# Substitutions at the interface between an antibody Fv and a BrnT family toxin

The starting design is an antibody Fv modelled against a BrnT family toxin from Alphaproteobacteria, with all three VH CDRs and CDR-L1 supplying most of the interface. The structures, and every gain or loss in binding described here, come from calculation and have not been checked by experiment.

Target sequence: MTESLTHLFAGISEFGWNPPKRESNLIDHKIDFAHVRQIFDGYIFVRRSDRHGEIRYQIFGYLEGREVAVACTIRGTFCHIISARRARKDERRKYYDRL

Starting design: VH: EVQLVESGGGLVQPGGSLRLSCAASGFTFSIFKMNWVRQAPGKGLEWVGEIRAKPLDYTTHYAESVKGRFTISRDDSKNSLYLQMNSLKTEDTAVYYCARLRRPFIKRGKIYYESDPWGQGTTVTVSS VL: DIVMTQTPLSLSVTPGQPASISCKSSQSLVDDFGTNTLNWVLQKPGQSPQRLIYEVSNRISGVPDRFSGSGSGTDFTLKISRVEAEDVGVYYCMQNRKLITFGQGTKLEIK

Predicted starting complex, target first:
Amino acid sequence: MTESLTHLFAGISEFGWNPPKRESNLIDHKIDFAHVRQIFDGYIFVRRSDRHGEIRYQIFGYLEGREVAVACTIRGTFCHIISARRARKDERRKYYDRL
Amino acid sequence: EVQLVESGGGLVQPGGSLRLSCAASGFTFSIFKMNWVRQAPGKGLEWVGEIRAKPLDYTTHYAESVKGRFTISRDDSKNSLYLQMNSLKTEDTAVYYCARLRRPFIKRGKIYYESDPWGQGTTVTVSS
Amino acid sequence: DIVMTQTPLSLSVTPGQPASISCKSSQSLVDDFGTNTLNWVLQKPGQSPQRLIYEVSNRISGVPDRFSGSGSGTDFTLKISRVEAEDVGVYYCMQNRKLITFGQGTKLEIK
Repeated sequence: MTESLTHLFAGISEFGWNPPKRESNLIDHKIDFAHVRQIFDGYIFVRRSDRHGEIRYQIFGYLEGREVAVACTIRGTFCHIISARRARKDERRKYYDRL
Repeated sequence: EVQLVESGGGLVQPGGSLRLSCAASGFTFSIFKMNWVRQAPGKGLEWVGEIRAKPLDYTTHYAESVKGRFTISRDDSKNSLYLQMNSLKTEDTAVYYCARLRRPFIKRGKIYYESDPWGQGTTVTVSS
Repeated sequence: DIVMTQTPLSLSVTPGQPASISCKSSQSLVDDFGTNTLNWVLQKPGQSPQRLIYEVSNRISGVPDRFSGSGSGTDFTLKISRVEAEDVGVYYCMQNRKLITFGQGTKLEIK
């Protein structure tokens, strides 16, 4: 039985990131990685988004009045945040259509 | 507790009009897509149409059988869903249900599988 | 539109015996999030429809564990391990990957 990616993310308990990326992401996108865990207080959806041979995931959620897309990798219960940005129009559509 | 209550059904002649209402409670109505589903006597369930939430500009979609005759609308301030039915035909005779039909999601670090009930339905009879 | 085909359309079962209902979709029900978006809905006599199972195999709260769902892609099955009198009604598969569509329904009766 294939389990959804949403079930995979139900067990996430720890977050981390590259500190220079946190700084540049805040400047470039006005989103602080330290606040990203808050999206787990609301509705989230996840899809796989491999890059450069690495398994990556996109998390779509709601953060501080905005729909956001978060790129990350997962190891067990640990989520390594790579980037966080505002969701694009098509991604916002999918977010609300998946509710 | 999630509740959906349909009203406005009745007897109407072919070519006539009728407006159905659905009162919603127990959830944040304004963020969810809502659906109308009908069931003709002795027949199966038929999806009638949907209306998207405000972030998607309340966009609607309809089954081909009702397109151009039925209009779905909502009033988020009243937690209400509506179905305006015009140019009614005898084949529109059915019990009409409103339904959210949401998908499972993660909230507060947990997967939510709670019940997502249908309304009790309201009966529309189109007859001479 | 995604066409949903159920078999059988009618099923008569001795109480305590198993029942099995098949549902086949004209397109994959796997969505962008890796989820098989197949649901089972029961309409008991004189009642509104109610969802029993979502995402193929996940029972809604209060649904007895004698109900189980399986399958993936385009082929899905609902099983009732021991049919009871309260299980009578019409069972529908329903997809919500795209604009919602239902199977034709399977009427379950006790013989």

Numbering is sequential along each chain; binder residues are marked VH or VL, and unmarked residues belong to the target. CDR-H2 rests against Arg93, Tyr96 and Asp97 in the target's C-terminal helix, while CDR-H1 covers Tyr43 and Leu99. CDR-H3 follows the stretch from Phe40 to Ile44 and reaches the N-terminal helix. CDR-L1 meets the strand residues Val46, Arg47 and Phe60 and forms salt bridges with Lys94 and Arg98. Each design is built on and compared with the template, the best sequence so far.

## VH Leu56→Phe

VH Leu56, in CDR-H2, lies against Arg93 and Tyr96. Replacing it with phenylalanine brings a large predicted loss. No reliable complex emerges, so the cause is uncertain, but this helical surface may need the size and shape of leucine.

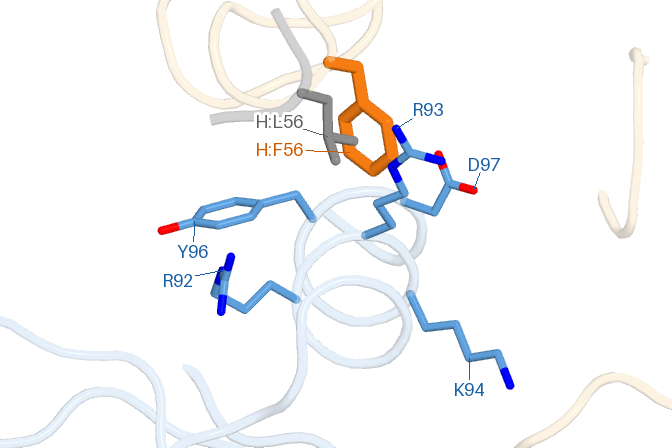
VH Leu56→Phe beside target Arg93, Tyr96 and Asp97, with the old side chain gray, the new one orange and target residues blue. In every panel, a dashed line is a polar contact in that particular model; only those that persist from model to model count as bonds in the text.

## VL Asp31→Gln/Phe33→Leu

In CDR-L1, VL Asp31 forms a salt bridge with Arg98, and VL Phe33 contacts Val46, Arg47, Phe60 and Arg98. Substituting both leaves predicted binding about the same. Glutamine only grazes Arg98, while leucine keeps Val46 and Arg47 and adds Leu5. A new salt bridge from VH Asp57 to Arg93 may offset the lost contacts.

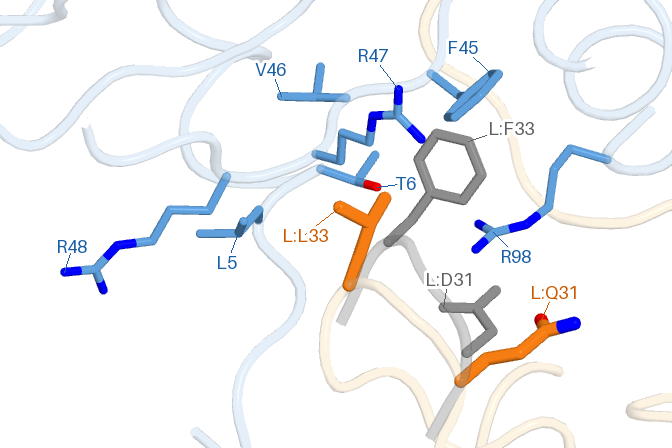
VL Asp31→Gln/Phe33→Leu with target Leu5, Val46, Arg47 and Arg98.

## VH Arg103→Ile/Arg108→Tyr

In CDR-H3, VH Arg103 sits against the similarly charged Arg98, and VH Arg108 shares a backbone hydrogen bond with Phe40. The calculation is indifferent to this pair. Isoleucine meets Arg98 without repulsion; tyrosine keeps the backbone bond, touches Phe15 and Phe40, and hydrogen-bonds to Ser13 and Arg37. VH Ile31 loses Leu99, which may partly cancel these additions.

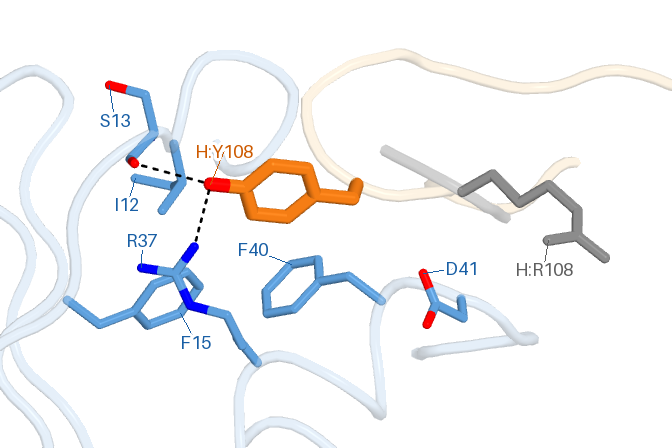
VH Arg108→Tyr with target Ser13, Phe15, Arg37 and Phe40.

## VH Phe32→Arg/Phe105→Leu

VH Phe32 in CDR-H1 covers Tyr43 and Leu99, and VH Phe105 in CDR-H3 also leans on Tyr43. Neither gain nor loss is predicted. Arginine retains only Leu99, whereas leucine spans Tyr43, Phe45 and Leu99, so nonpolar contact seems merely redistributed.

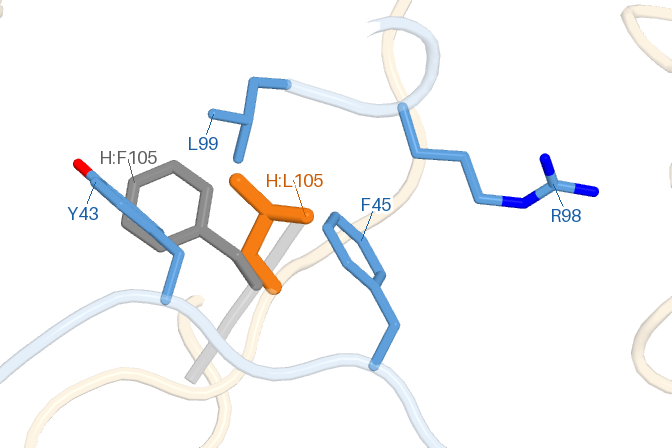
VH Phe105→Leu near target Tyr43, Phe45 and Leu99.

## VH Lys107→Tyr

VH Lys107 in CDR-H3 rests on the loop residue Gly42. With tyrosine in its place, computed binding is essentially unchanged. The ring reaches Tyr43 as well, but apparently that extra contact is worth little.

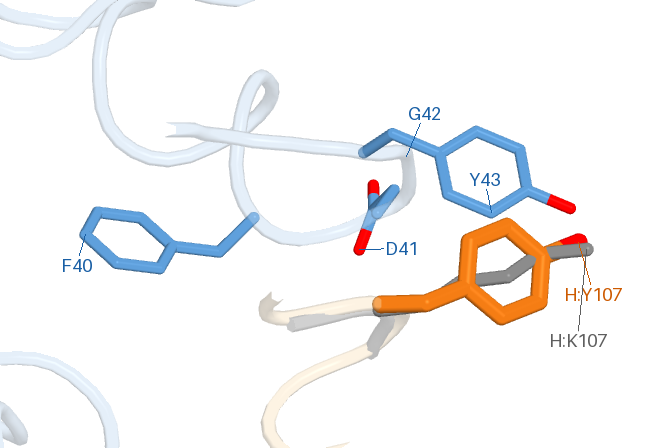
VH Lys107→Tyr beside target Gly42 and Tyr43.

## VH Ala53→Ser/Phe105→Ala

VH Ala53 in CDR-H2 has no stable target contact, while VH Phe105 touches Tyr43. Together the substitutions are predicted to improve binding, and this design becomes the template. Serine brushes Tyr96, and alanine sits against Tyr43 and Phe45. A methyl group may let CDR-H3 settle more closely than phenylalanine or leucine allows, although neither substitution is tested alone.

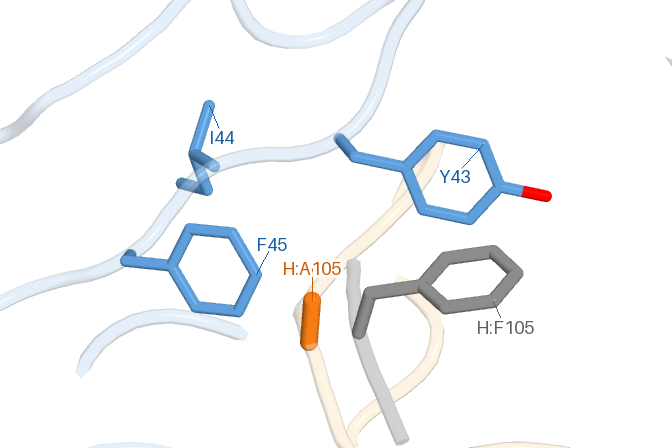
VH Phe105→Ala with target Tyr43, Ile44 and Phe45.

## VH Arg100→Trp/Tyr113→Val

Toward the ends of CDR-H3, VH Arg100 grazes Tyr43 and VH Tyr113 makes no lasting contact. Predicted binding stays level with the template. Neither new side chain engages the target consistently. Elsewhere, Arg98 acquires a salt bridge with VL Glu55 and a hydrogen bond with the VH Pro104 backbone, without evident benefit.

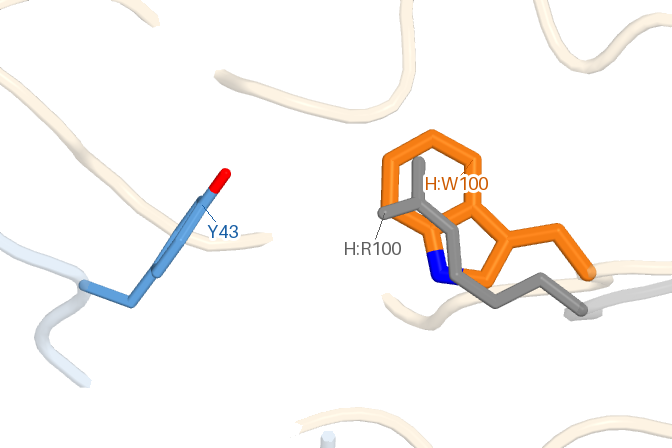
VH Arg100→Trp and target Tyr43.

## VL Asn36→Thr

VL Asn36 in CDR-L1 has no steady partner on the target. Its substitution is neutral in the calculation. Threonine finds no partner either, which probably explains the result.

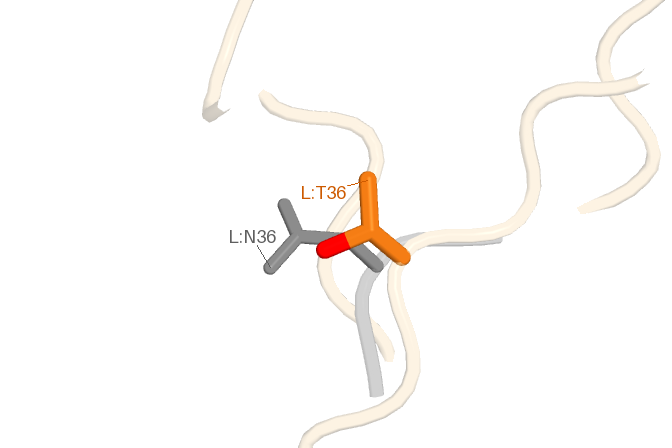
VL Asn36→Thr, with no target residue near enough to be drawn.

## VH Gly109→Ser/VL Asp31→Leu

VH Gly109 in CDR-H3 just reaches Ala10, and VL Asp31 pairs with Arg98. This design is predicted to bind much as the template does. Serine skims Ala10, Gly11, Ile12 and Phe40, and leucine gives up the salt bridge. That bridge again appears dispensable, though a new hydrogen bond from VH Arg103 to the Asp97 backbone may compensate.

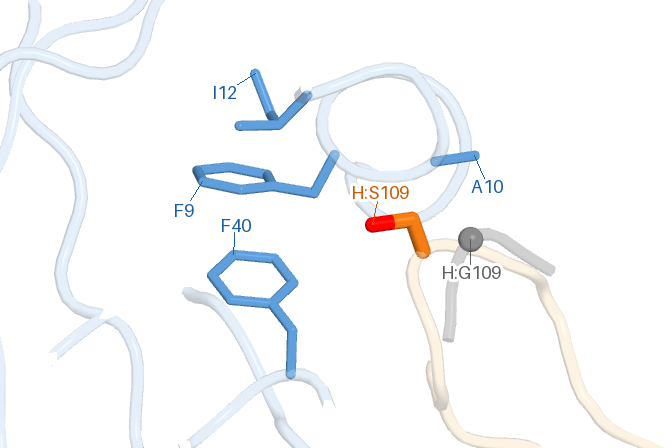
VH Gly109→Ser near target Ala10, Ile12 and Phe40.

## VH Ser53→Tyr/VL Phe33→Ala

VH Ser53 lightly touches Tyr96, while VL Phe33 lies across Val46, Arg47, Phe60 and Arg98. The calculation strongly disfavors the pair and yields no dependable placement of the Fv. Tyrosine may crowd the helix, or alanine may uncover strand surface that phenylalanine and leucine both shield; the effects cannot be separated.

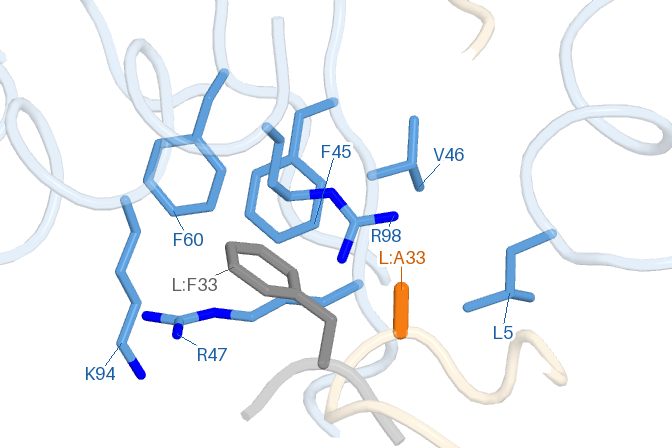
VL Phe33→Ala with target Val46, Arg47, Phe60 and Arg98.

## VH Gly109→Leu/VL Tyr54→Phe

VH Gly109 has only its marginal contact with Ala10, and the framework residue VL Tyr54 has none that persists. No appreciable change in binding is predicted. Leucine reaches Phe15 and Phe40, while phenylalanine stays unengaged. The added packing may be balanced by VH Ile31 leaving Tyr43 and VH Arg108 losing its packing against Asp41.

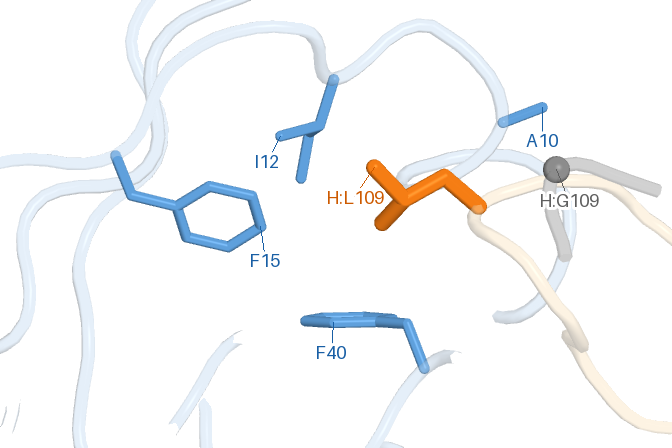
VH Gly109→Leu near target Ala10, Phe15 and Phe40.

## VH Pro55→Asp/Leu56→Gly

VH Pro55 rests on Tyr96, and in this template VH Leu56 touches Arg93, Tyr96 and Asp97. Changing both is predicted to impair binding. Aspartate keeps Tyr96 but approaches the negative Glu67, and glycine scarcely reaches Arg93. Charge repulsion and lost nonpolar contact with the helix are both plausible causes.

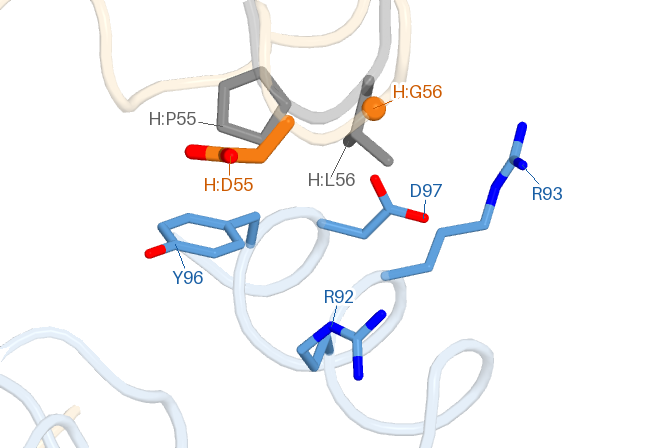
VH Pro55→Asp/Leu56→Gly beside target Arg93, Tyr96 and Asp97.

## VH Arg103→Pro/VL Thr35→Ile

VH Arg103 holds its positive charge next to Arg98, which VL Thr35 in CDR-L1 also grazes. The result is a predicted gain, and both substitutions enter the template. Proline nestles among Tyr43, Phe45, Arg98 and Leu99, while isoleucine only brushes Ser4 and Arg98. New backbone hydrogen bonds join VH Lys33 to Leu99 and VH Ile106 to Gly42, although VH Ile31 loses its packing and VH Ala105 leaves Phe45. Since the earlier design containing VH Arg103→Ile removed the same charge without benefit, proline's shape and rigidity may matter, but its share is not isolated.

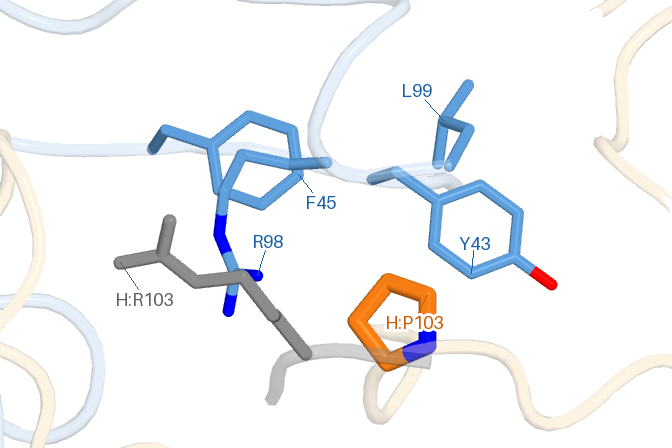
VH Arg103→Pro with target Tyr43, Phe45, Arg98 and Leu99.

## VH Arg102→Lys

VH Arg102 in CDR-H3 lies against Tyr43. Lysine is favored by the calculation and is carried into the template. It keeps both the charge and the Tyr43 contact, so the contacts do not explain the preference.

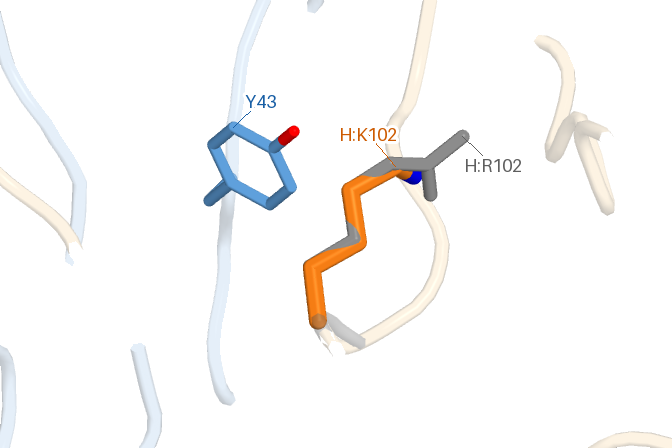
VH Arg102→Lys beside target Tyr43.

## VL Asn36→Thr on the current template

VL Asn36 still lacks a stable target contact. Threonine once more leaves predicted binding about where it was. It too remains unengaged, consistent with a peripheral position.

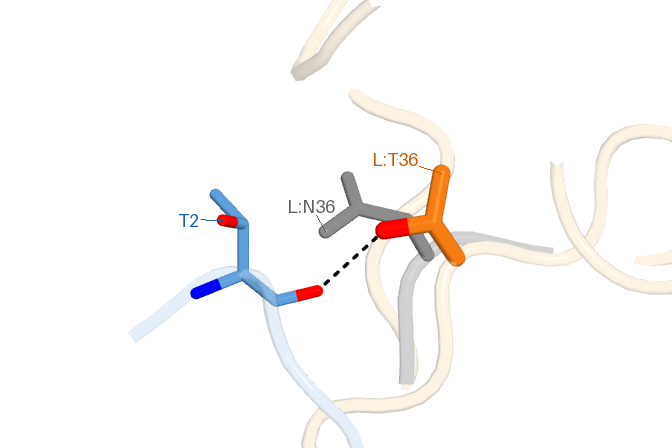
VL Asn36→Thr and target Thr2.

## VH Arg52→Lys/VL Asp31→Ser

VH Arg52 in CDR-H2 forms a salt bridge with Asp97, as VL Asp31 does with Arg98. The calculation scarcely distinguishes this design from the template. Lysine preserves the bridge to Asp97, suggesting that either positive side chain serves. Serine makes only glancing contact with Arg98, a further sign that this VL position is tolerant.

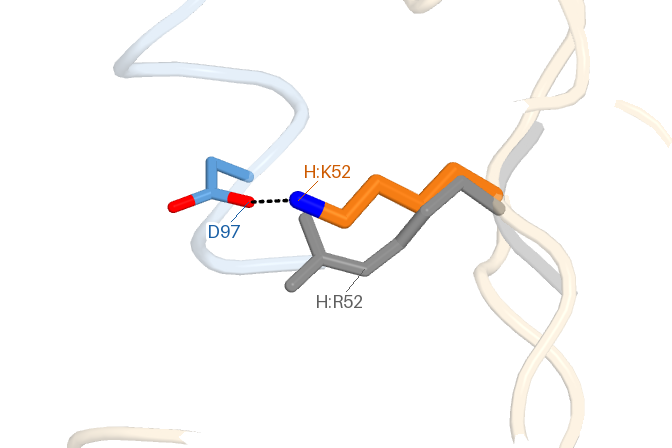
VH Arg52→Lys beside target Asp97.

## VH Lys102→Arg/Ala105→Gly

VH Lys102 and VH Ala105 both contact Tyr43. Their substitution gives a predicted loss. Arginine touches and hydrogen-bonds to Tyr43, but glycine hardly meets Gly42 or Tyr43, and VH Ile111 loses Thr6 and Ala10. Undoing the favored lysine probably contributes, and glycine may also loosen the loop.

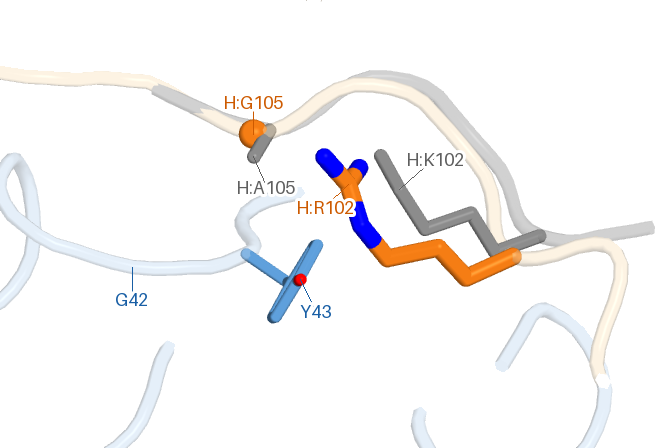
VH Lys102→Arg/Ala105→Gly with target Gly42 and Tyr43.

## VH Leu56→Ser/Lys107→Tyr

VH Leu56 covers Arg93, Tyr96 and Asp97, whereas VH Lys107 now only skims Phe40 and Asp41. The pair is predicted to impair binding severely, and no trustworthy complex is obtained. Because VH Lys107→Tyr alone was neutral on an earlier template, exchanging leucine for a small polar residue is the likelier cause.

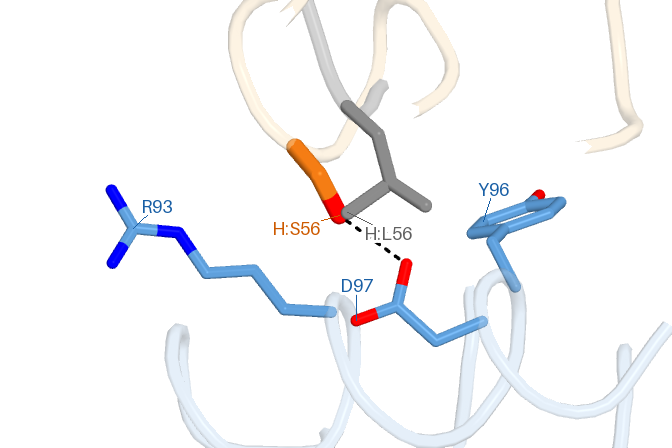
VH Leu56→Ser beside target Arg93, Tyr96 and Asp97.

## The final design: VH Ala53→Ser/Arg102→Lys/Arg103→Pro/Phe105→Ala with VL Thr35→Ile

The best design overall is the template established by VH Arg102→Lys. It shows a large predicted gain over the start, and its interface is modelled with confidence.

Final sequence: VH: EVQLVESGGGLVQPGGSLRLSCAASGFTFSIFKMNWVRQAPGKGLEWVGEIRSKPLDYTTHYAESVKGRFTISRDDSKNSLYLQMNSLKTEDTAVYYCARLKPPAIKRGKIYYESDPWGQGTTVTVSS VL: DIVMTQTPLSLSVTPGQPASISCKSSQSLVDDFGINTLNWVLQKPGQSPQRLIYEVSNRISGVPDRFSGSGSGTDFTLKISRVEAEDVGVYYCMQNRKLITFGQGTKLEIK

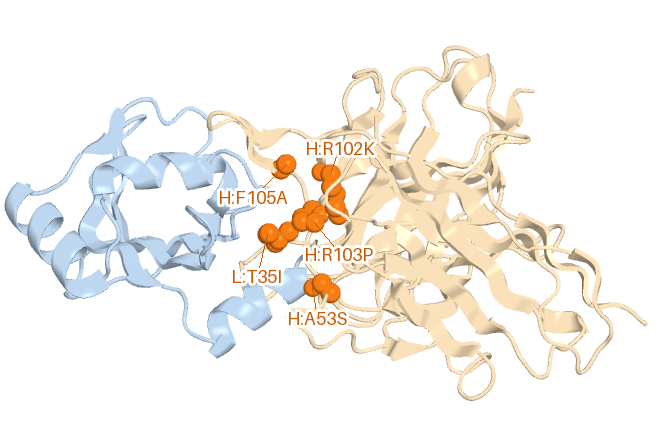
The final complex, with the target pale blue, the binder pale orange and side chains that differ from the start as orange spheres.

## What the target asks of a binder

At the C-terminal helix, the predictions favor a medium-sized aliphatic side chain, VH Leu56, against Arg93, Tyr96 and Asp97. Every design that replaces it, whether with phenylalanine, glycine or serine, is disfavored. Beside it, VH Pro55 covers Tyr96, VH Asp57 pairs with Arg93, and either arginine or lysine at VH position 52 pairs with Asp97.

Around Tyr43, the predictions favor VH Lys102 over arginine, along with the compact VH Pro103 and VH Ala105, though each of the latter entered with a partner substitution. VH Phe32 covers the same patch. VH Ile106 and VH Ile111 supply nonpolar contact with the N-terminal helix, and the VH backbone hydrogen-bonds to Asp41, Gly42 and Leu99. Over Val46 and Arg47, a substantial hydrophobic side chain appears preferable at VL position 33, where phenylalanine is retained and leucine tolerated.

The predictions give little reason to enlarge VH positions 107 to 109 or to insist on the VL Asp31 salt bridge. They argue most clearly against disturbing VH Leu56. With the caution due to paired substitutions, they also argue against an acid at VH position 55 near Glu67, a bulky ring at VH position 53, glycine at VH position 105 and alanine at VL position 33.